# Side-chain changes in a minibinder against a bacterial inorganic diphosphatase

Target, inorganic diphosphatase: MSIDEDRDQLHRDGRCDVVVEIPRGSRNKYEASEDGEIWFDRRLGGPAGFPGDYGYVIGSDGEDGDALDALVLLEEATFPGVHMRCRVIGAFALQVGDIAETKLIVVPETDHHADHLQDLTDLPPAFLDELGAFFTAYRMLETVSVSVGERLDRAAALDVLVAGQG

Starting binder, 64 residues: SNLTAEELLRIAEENGLTPEEFKTELYAYIAENGYDDENDLFEFSLFIKLFTGFLREVYRRAQQ

The two are predicted to dock like this:
């Protein structure tokens, strides 16, 4: 698939481009500037490194006006600023006060070892429980009020991704 | 236990723990289990085990 493909159509097909801000296993958050420079942003709260690469979805808007975030499931970290085309397999919906935040769960589409992952139900239930607990812990250490609500299947996550098109 | 992390957290809040108290008690729990909470980089699974263990302890304490 060409990177020149219409971004709206890419998202409707359940695919998205992620820019990595937090490599798997890291507590450091980075930012990629529009000029391509990589800046250290901050050391994250909490004692655990992230369970996958984490970053933002290019060309998306969440309900809070920022780009949607995505957790990329992979076995080995990439690097801050890496652009990665991914397949969406689901999401976690979080409620932070009155604001809904959606964390997409994605896999690199060129990583053929992940071809069997098409929806959240393809992941072990125990791993999904651990991800839910991780998001609960991470947000609680940063805010006063956090809850993890629904686990979204691929179809529901795609609705969020598409609605975020500008 | 049968309760999710979210349900356990809600119970902790209902029993009067502020976010700061919760954080302080969590790190004390981690230290009691032999880990240096502020300087150690935890593997994901280990942290989740400690976090959920702490929540269960808070729940058990609230049942007294």
């Amino acid at each position: 698939m060409s990177i020149d493909e219409d971004r709206d159509q890419l998202h409707r097909d359940g695919r998205c481009d992620v820019v990595v801000e937090i490599p798997r296993g890291s507590r450091n958050k980075y930012e990629a500037s529009e000029d391509g420079e990589i800046w250290f942003d901050r050391r994250l709260g909490g004692p655990a490194g992230f369970p996958g690469d984490y970053g933002y979805v290019i060309g998306s808007d969440g309900e809070d006006g920022d780009a949607l975030d995505a957790l990329v499931l992979l076995e080995e970290a990439t690097f801050p600023g890496v652009h990665m085309r991914c397949r969406v397999i689901g999401a976690f919906a979080l409620q932070v006060g009155d604001i809904a935040e959606t964390k997409l769960i994605v896999v690199p589409e060129t990583d053929h070892h992940a071809d069997h992952l098409q929806d959240l139900t393809d992941l072990p239930p125990a791993f999904l429980d651990e991800l839910g607990a991780f998001f609960t812990a991470y947000r609680m250490l940063e805010t006063v009020s956090v809850s993890v609500g629904e686990r979204l299947d691929r179809a529901a996550a795609l609705d969020v991704l598409v609605a975020g098109q500008g | 236990s049968n309760l999710t992390a979210e349900e356990l957290l809600r119970i902790a809040e209902e029993n009067g723990l502020t976010p700061e108290e919760f954080k302080t008690e969590l790190y004390a729990y981690i230290a009691e289990n032999g880990y240096d909470d502020e300087n150690d980089l935890f593997e994901f699974s280990l942290f989740i085990k400690l976090f959920t263990g702490f929540l269960r302890e808070v729940y058990r304490r609230a049942q007294q």

The site centres on a target helix carrying acidic Asp129 and Glu130, then a largely nonpolar face made of Ala133, Phe134, Thr136, Ala137, Met140 and Leu141. Target loops around Pro47 and Val148 flank it. The binder meets this surface with three helices and a loop.

All structures and binding effects here come from computation, not experiment. Each step is compared with the reference, the best design so far, which is initially the starting binder.

## Step 1: Leu26Phe + Tyr27Arg

In binder helix 2, Leu26 grazes target Leu141 and Tyr27 rests against target Pro47. The pair is likely neutral for binding and is not kept. Phe26 meets Leu141 more fully, while Arg27 leaves Pro47. The binder loop also gains contacts with target Arg27, Arg43 and Pro47, so gains and losses may cancel.

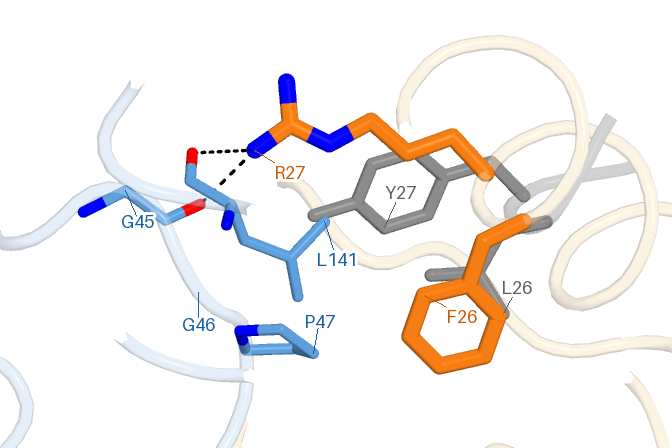
Leu26Phe + Tyr27Arg near target Pro47 and Leu141, with old side chains gray, new ones orange and target residues blue. Dashes in these pictures mark polar contacts in a single prediction; the text goes by what most predictions agree on, which may be fewer bonds.

## Step 2: Lys23Val

Lys23, in binder helix 2, lies against target Leu141 and hydrogen-bonds to its backbone. Predicted affinity is lower with valine, so the reference stands. The variant cannot be placed reliably. Valine might cost that hydrogen bond, or its branched side chain might suit the helix poorly.

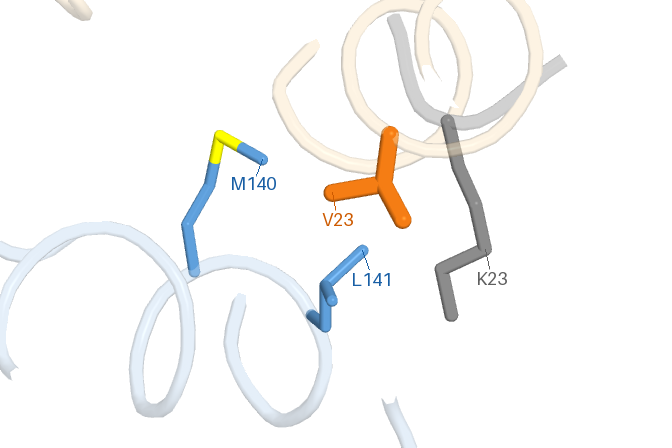
Lys23Val overlaid on the reference pose, near target Met140 and Leu141.

## Step 3: Glu6Gly + Phe44Gln

Binder Glu6, in helix 1, touches target Ser147 and Val148, while Phe44, in helix 3, sits among target Pro51, Glu130, Leu131 and Phe134. With both mutated, modelled affinity falls, and neither is kept. No dependable structure emerges. Lost aromatic packing and a more flexible helix are both plausible causes.

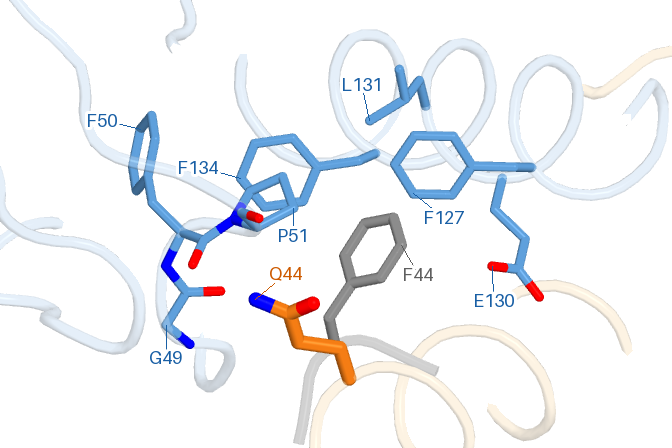
Phe44Gln overlaid on the reference pose, among target Pro51, Glu130, Leu131 and Phe134.

## Step 4: Phe51Gly

Phe51, in binder helix 3, covers target Thr136 and Ala137. Incorporating glycine is expected to reduce affinity, so phenylalanine stays. The new geometry is uncertain, but removing the side chain probably leaves this patch bare and loosens the helix.

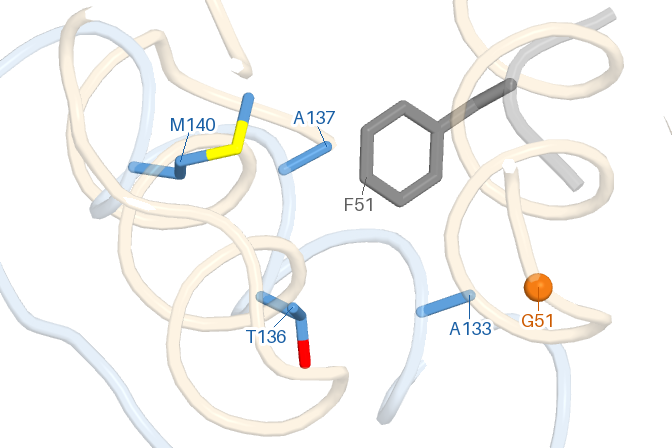
Phe51Gly overlaid on the reference pose, near target Thr136 and Ala137.

## Step 5: Glu13Ile + Phe42Ile

Binder Glu13, in helix 1, has no lasting target contact. Phe42, in the binder loop, touches target Pro47 and Ala48 and forms backbone hydrogen bonds with Pro47 and Gly49. The variant's affinity is estimated to be far higher, and it becomes the reference.

Ile13 now meets target Met140, a natural nonpolar partner, while Ile42 keeps the backbone bonds and Pro47 packing. Other contacts shift: binder Arg10 reaches target Val148, and binder Thr4 and Glu6 approach target Asp129. The Met140 contact is an appealing explanation, but this step cannot separate the two mutations.

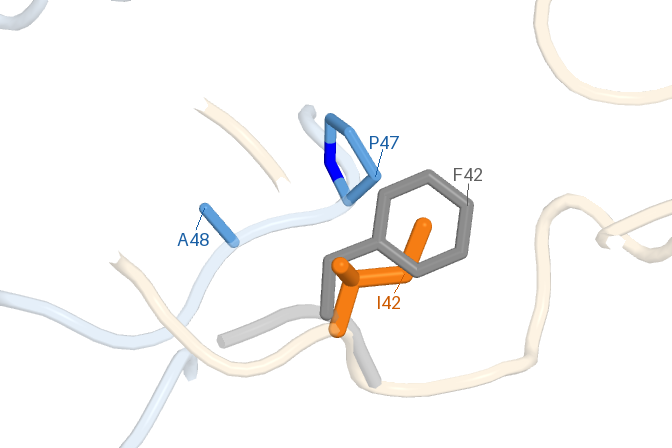
Phe42Ile beside target Pro47 and Ala48.

## Step 6: Glu20Asp

Glu20, in binder helix 2, only brushes target Thr143. For predicted binding, the mutation is detrimental, and it is dropped. The shorter aspartate has no persistent contact, though so small a loss hardly explains the result.

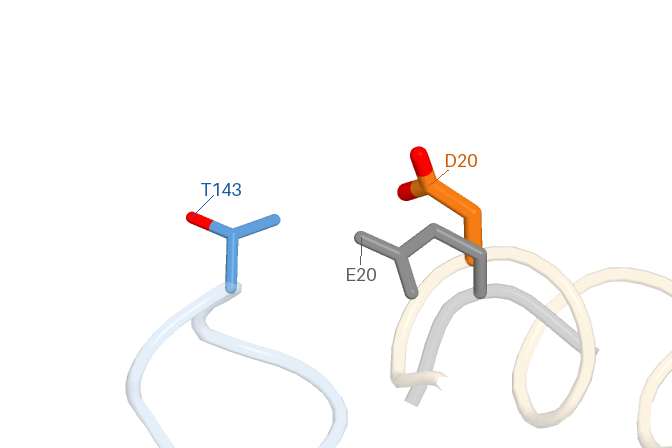
Glu20Asp near target Thr143.

## Step 7: Arg10Lys

Arg10, in binder helix 1, leans on target Val148. Lysine is likely neutral relative to the reference, so arginine stays. Lys10 makes the same contact, suggesting that either long hydrocarbon stem will serve.

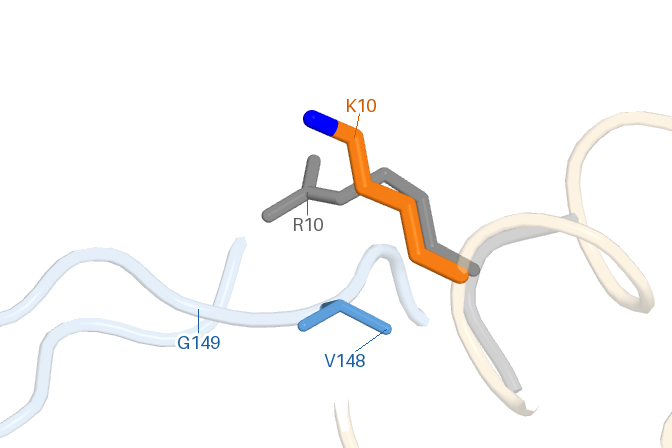
Arg10Lys beside target Val148 and Gly149.

## Step 8: Ile13Trp + Ile30Ser

Binder Ile13 contacts target Met140, and Ile30, in helix 2, contacts target Pro47. Computed affinity is far lower for this pair, which is set aside. Without a trustworthy structure the cause is open: tryptophan may crowd its neighbours, and serine may give up nonpolar packing.

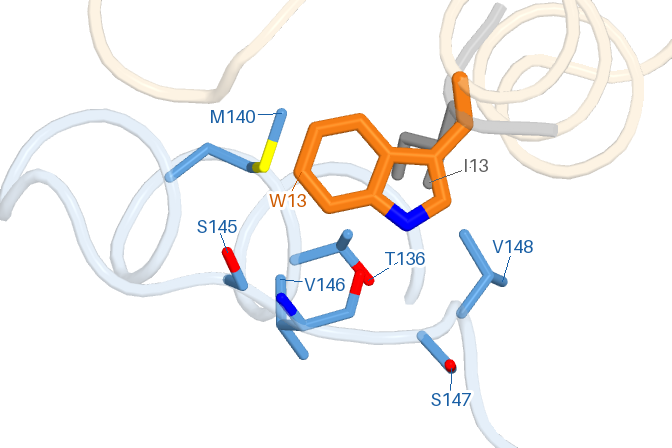
Ile13Trp overlaid on the reference pose, near target Thr136, Met140 and Val148.

## Step 9: Asp37Ala

Asp37, in the binder loop, has no regular partner on the target. With alanine, predicted affinity rises, giving a new reference. Ala37 settles against target Pro47, and the backbone of binder Asp40 hydrogen-bonds to target Arg27. A methyl group probably suits the proline ring better than a carboxylate does.

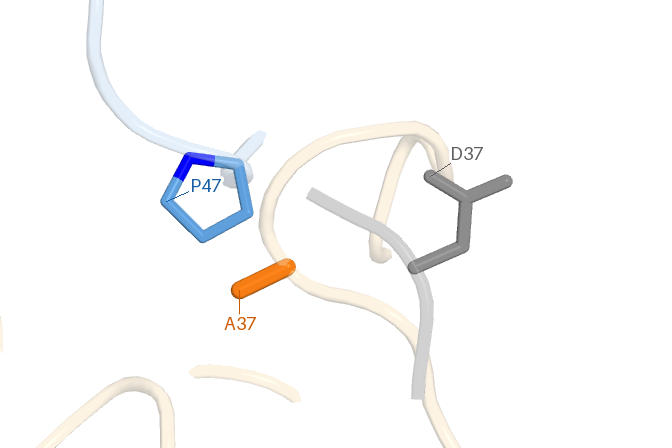
Asp37Ala beside target Pro47, with the previous binder overlaid on the new pose.

## Step 10: Glu6Ser + Lys23Ala

Binder Glu6 touches target Gly132 and Val148 and forms a salt bridge with Arg151, but lies near the like-charged Asp129. Binder Lys23 now simply rests on target Leu141. Incorporating both mutations is predicted to boost affinity, and both are carried forward.

Ser6 hydrogen-bonds to target Asp129 and the backbone of Ala133, and binder Thr4 and Ala5 also bond to Asp129. Ala23 scarcely reaches Leu141. Trading repulsion for hydrogen bonds may outweigh the lost salt bridge.

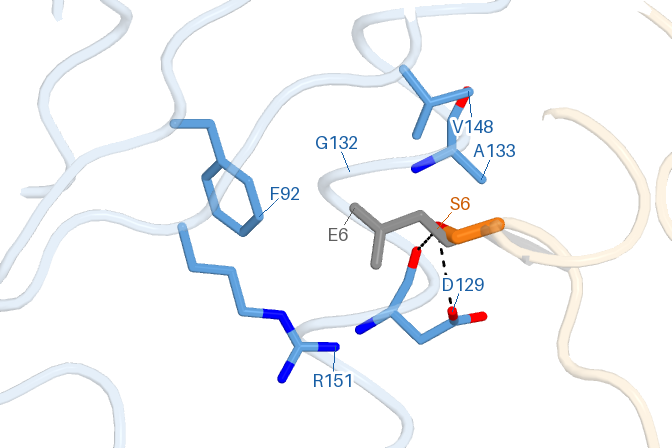
Glu6Ser among target Asp129, Ala133 and Arg151.

## Step 11: Ser6Glu

Binder Ser6, bonded to target Asp129 and Ala133, returns to glutamate while Ala23 remains. Affinity is estimated to be lower than that of the reference, so serine stays. The salt bridge and the repulsion both return, and the bonds from Thr4 and Ala5 disappear. This isolates position 6 and supports a contribution from serine in step 10.

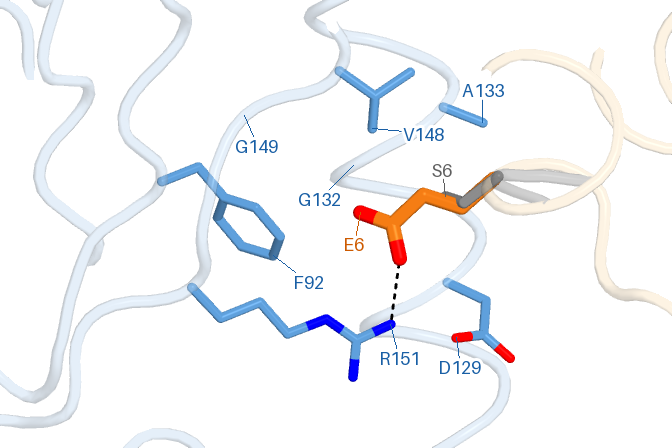
Ser6Glu among target Asp129, Val148 and Arg151.

## Step 12: Glu7Arg + Glu38Leu

Binder Glu7, in helix 1, skims target Asp129, and loop residue Glu38 bonds through its backbone to target Arg43. For binding, the pair is modelled as strongly detrimental, and it is discarded. No reliable placement is available, and the old contacts do not explain so large an effect.

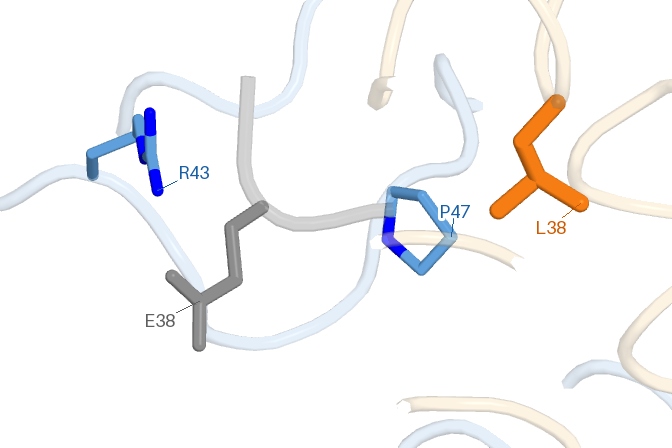
Glu38Leu overlaid on the reference pose, near target Arg43 and Pro47.

## Step 13: Ala5Thr

Ala5, in binder helix 1, makes a backbone hydrogen bond to target Asp129. Threonine is likely neutral for binding and is not adopted. It preserves that bond and adds a contact with target Ala133, apparently of little value.

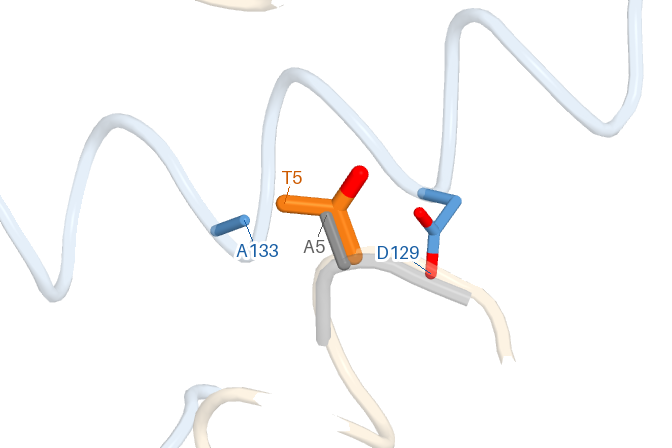
Ala5Thr beside target Asp129 and Ala133.

## Step 14: Ile13Arg

Binder Ile13 sits against target Met140. Predicted affinity with arginine is far lower, so isoleucine stays. Arg13 makes only glancing contact with target Met140, Val144 and Ser145, and despite some new contacts elsewhere, binder Thr4 and Ala5 lose hold of Asp129. A long, charged side chain seems to fit this nonpolar spot poorly and may shift helix 1.

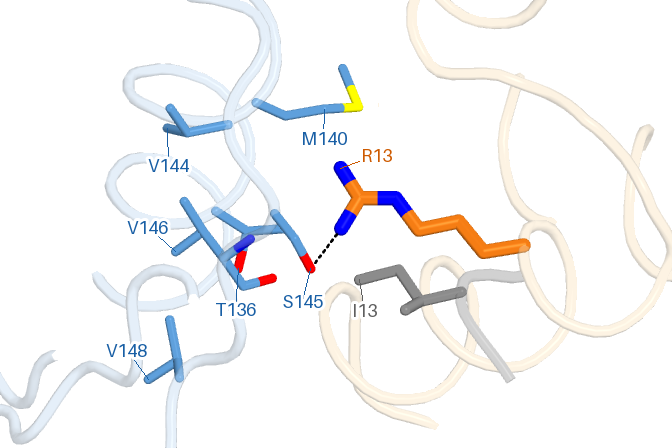
Ile13Arg near target Met140, Val144 and Ser145.

## Step 15: Ala37Trp

Binder Ala37 touches target Pro47, and its backbone bonds to target Arg27. With tryptophan, computed affinity falls sharply, and alanine is retained. The bound arrangement is uncertain, but the large ring probably prevents the close approach that alanine allows.

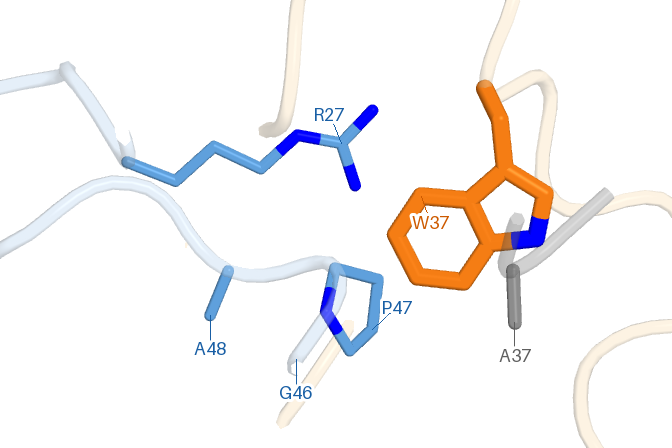
Ala37Trp overlaid on the reference pose, near target Arg27 and Pro47.

## Step 16: Phe51Leu

In the current reference, binder Phe51 lies over target Ala133 and Ala137. Incorporating leucine is expected to boost affinity, and this variant becomes the reference. Leu51 has the same partners, so contacts alone do not explain the gain. Together with step 4, it suggests that a medium nonpolar side chain fits better than a ring or none at all.

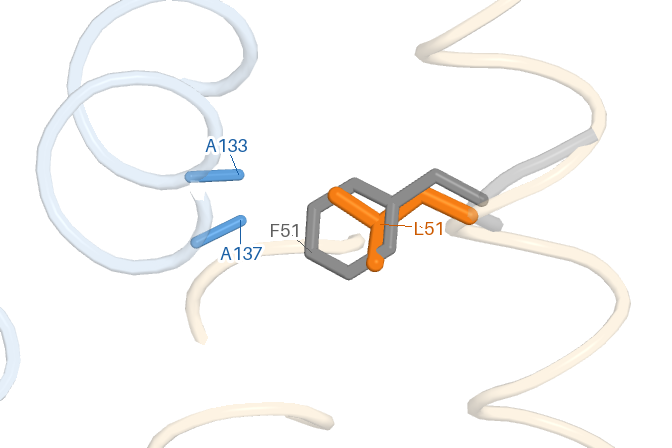
Phe51Leu against target Ala133 and Ala137.

## Step 17: Leu9Ile + Phe22Trp

Binder Leu9, in helix 1, meets target Thr136 and Val148, while Phe22, in helix 2, meets target Ala137, Met140 and Leu141. The variant's affinity is estimated to be far below that of the reference, which stands. Ile9 adds target Ala133, and Trp22 loses Leu141. Altered branching or a larger ring could disturb a snug fit, but neither can be singled out.

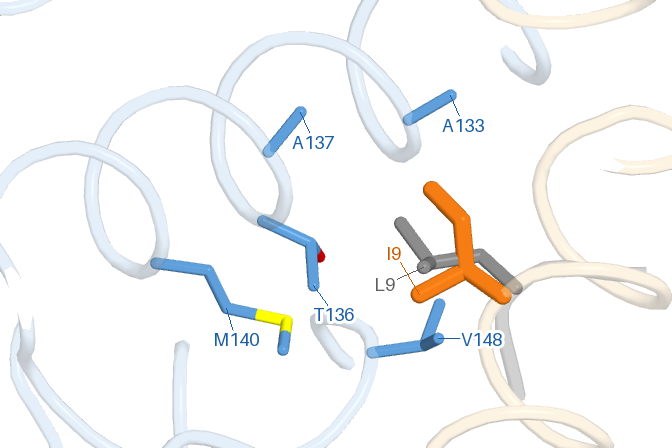
Leu9Ile among target Ala133, Thr136 and Val148.

## Step 18: Asp40His

Asp40, in the binder loop, lightly touches target Arg27 and Pro47. As far as predicted binding goes, histidine is neutral, and it is not kept. His40 stays just as peripheral. Binder Leu41 gains target Ala48 while Ala37 loses Pro47, perhaps an even trade.

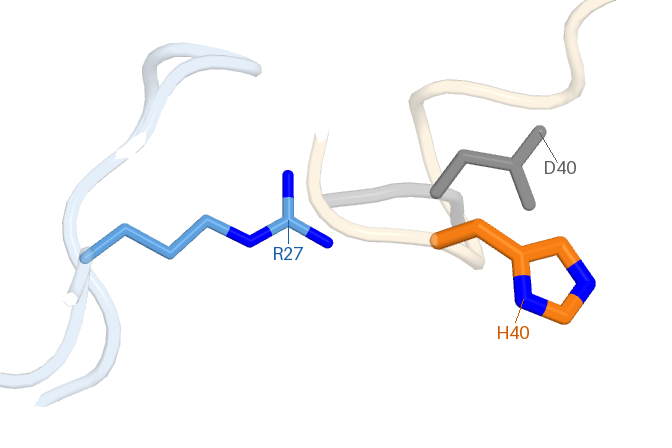
Asp40His near target Arg27.

## The resulting design

The best design is the step 16 variant, which carries Glu6Ser + Glu13Ile + Lys23Ala + Asp37Ala + Phe42Ile + Phe51Leu. It is predicted to bind far better than the starting binder, and its interface is modelled with confidence.

Final binder: SNLTASELLRIAIENGLTPEEFATELYAYIAENGYDAENDLIEFSLFIKLLTGFLREVYRRAQQ

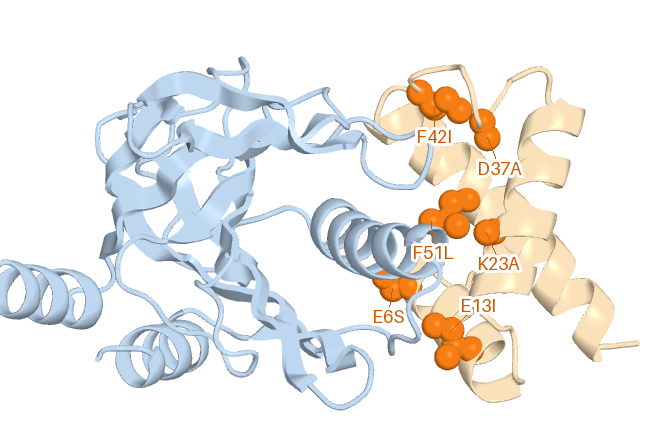
The final complex, with the target pale blue, the binder pale orange and side chains that differ from the start as orange spheres.

## What this target wants from a binder

The predictions favor closely fitted nonpolar side chains along the target helix: binder Leu9 at target Thr136, Ile13 at Met140, Phe22 at Ala137 and Leu141, Phe44 at Phe134, and Leu51 over Ala133 and Ala137. Single mutations support the choices at 13 and 51, whereas positions 9, 22 and 44 change only in pairs.

Near target Asp129, they favor a small, uncharged hydrogen-bonding residue at binder position 6, supported by Thr4 and the backbone of residue 5. At the target's Pro47 loop, the preferred designs have a small nonpolar residue at binder position 37 and backbone pairing through position 42.

They disfavor acids at binder positions 6 and 37, arginine at 13, tryptophan at 37, glycine at 51, valine at 23 and aspartate at 20. Positions 5, 10 and 40 tolerate the substitutions tried, with no clear predicted gain.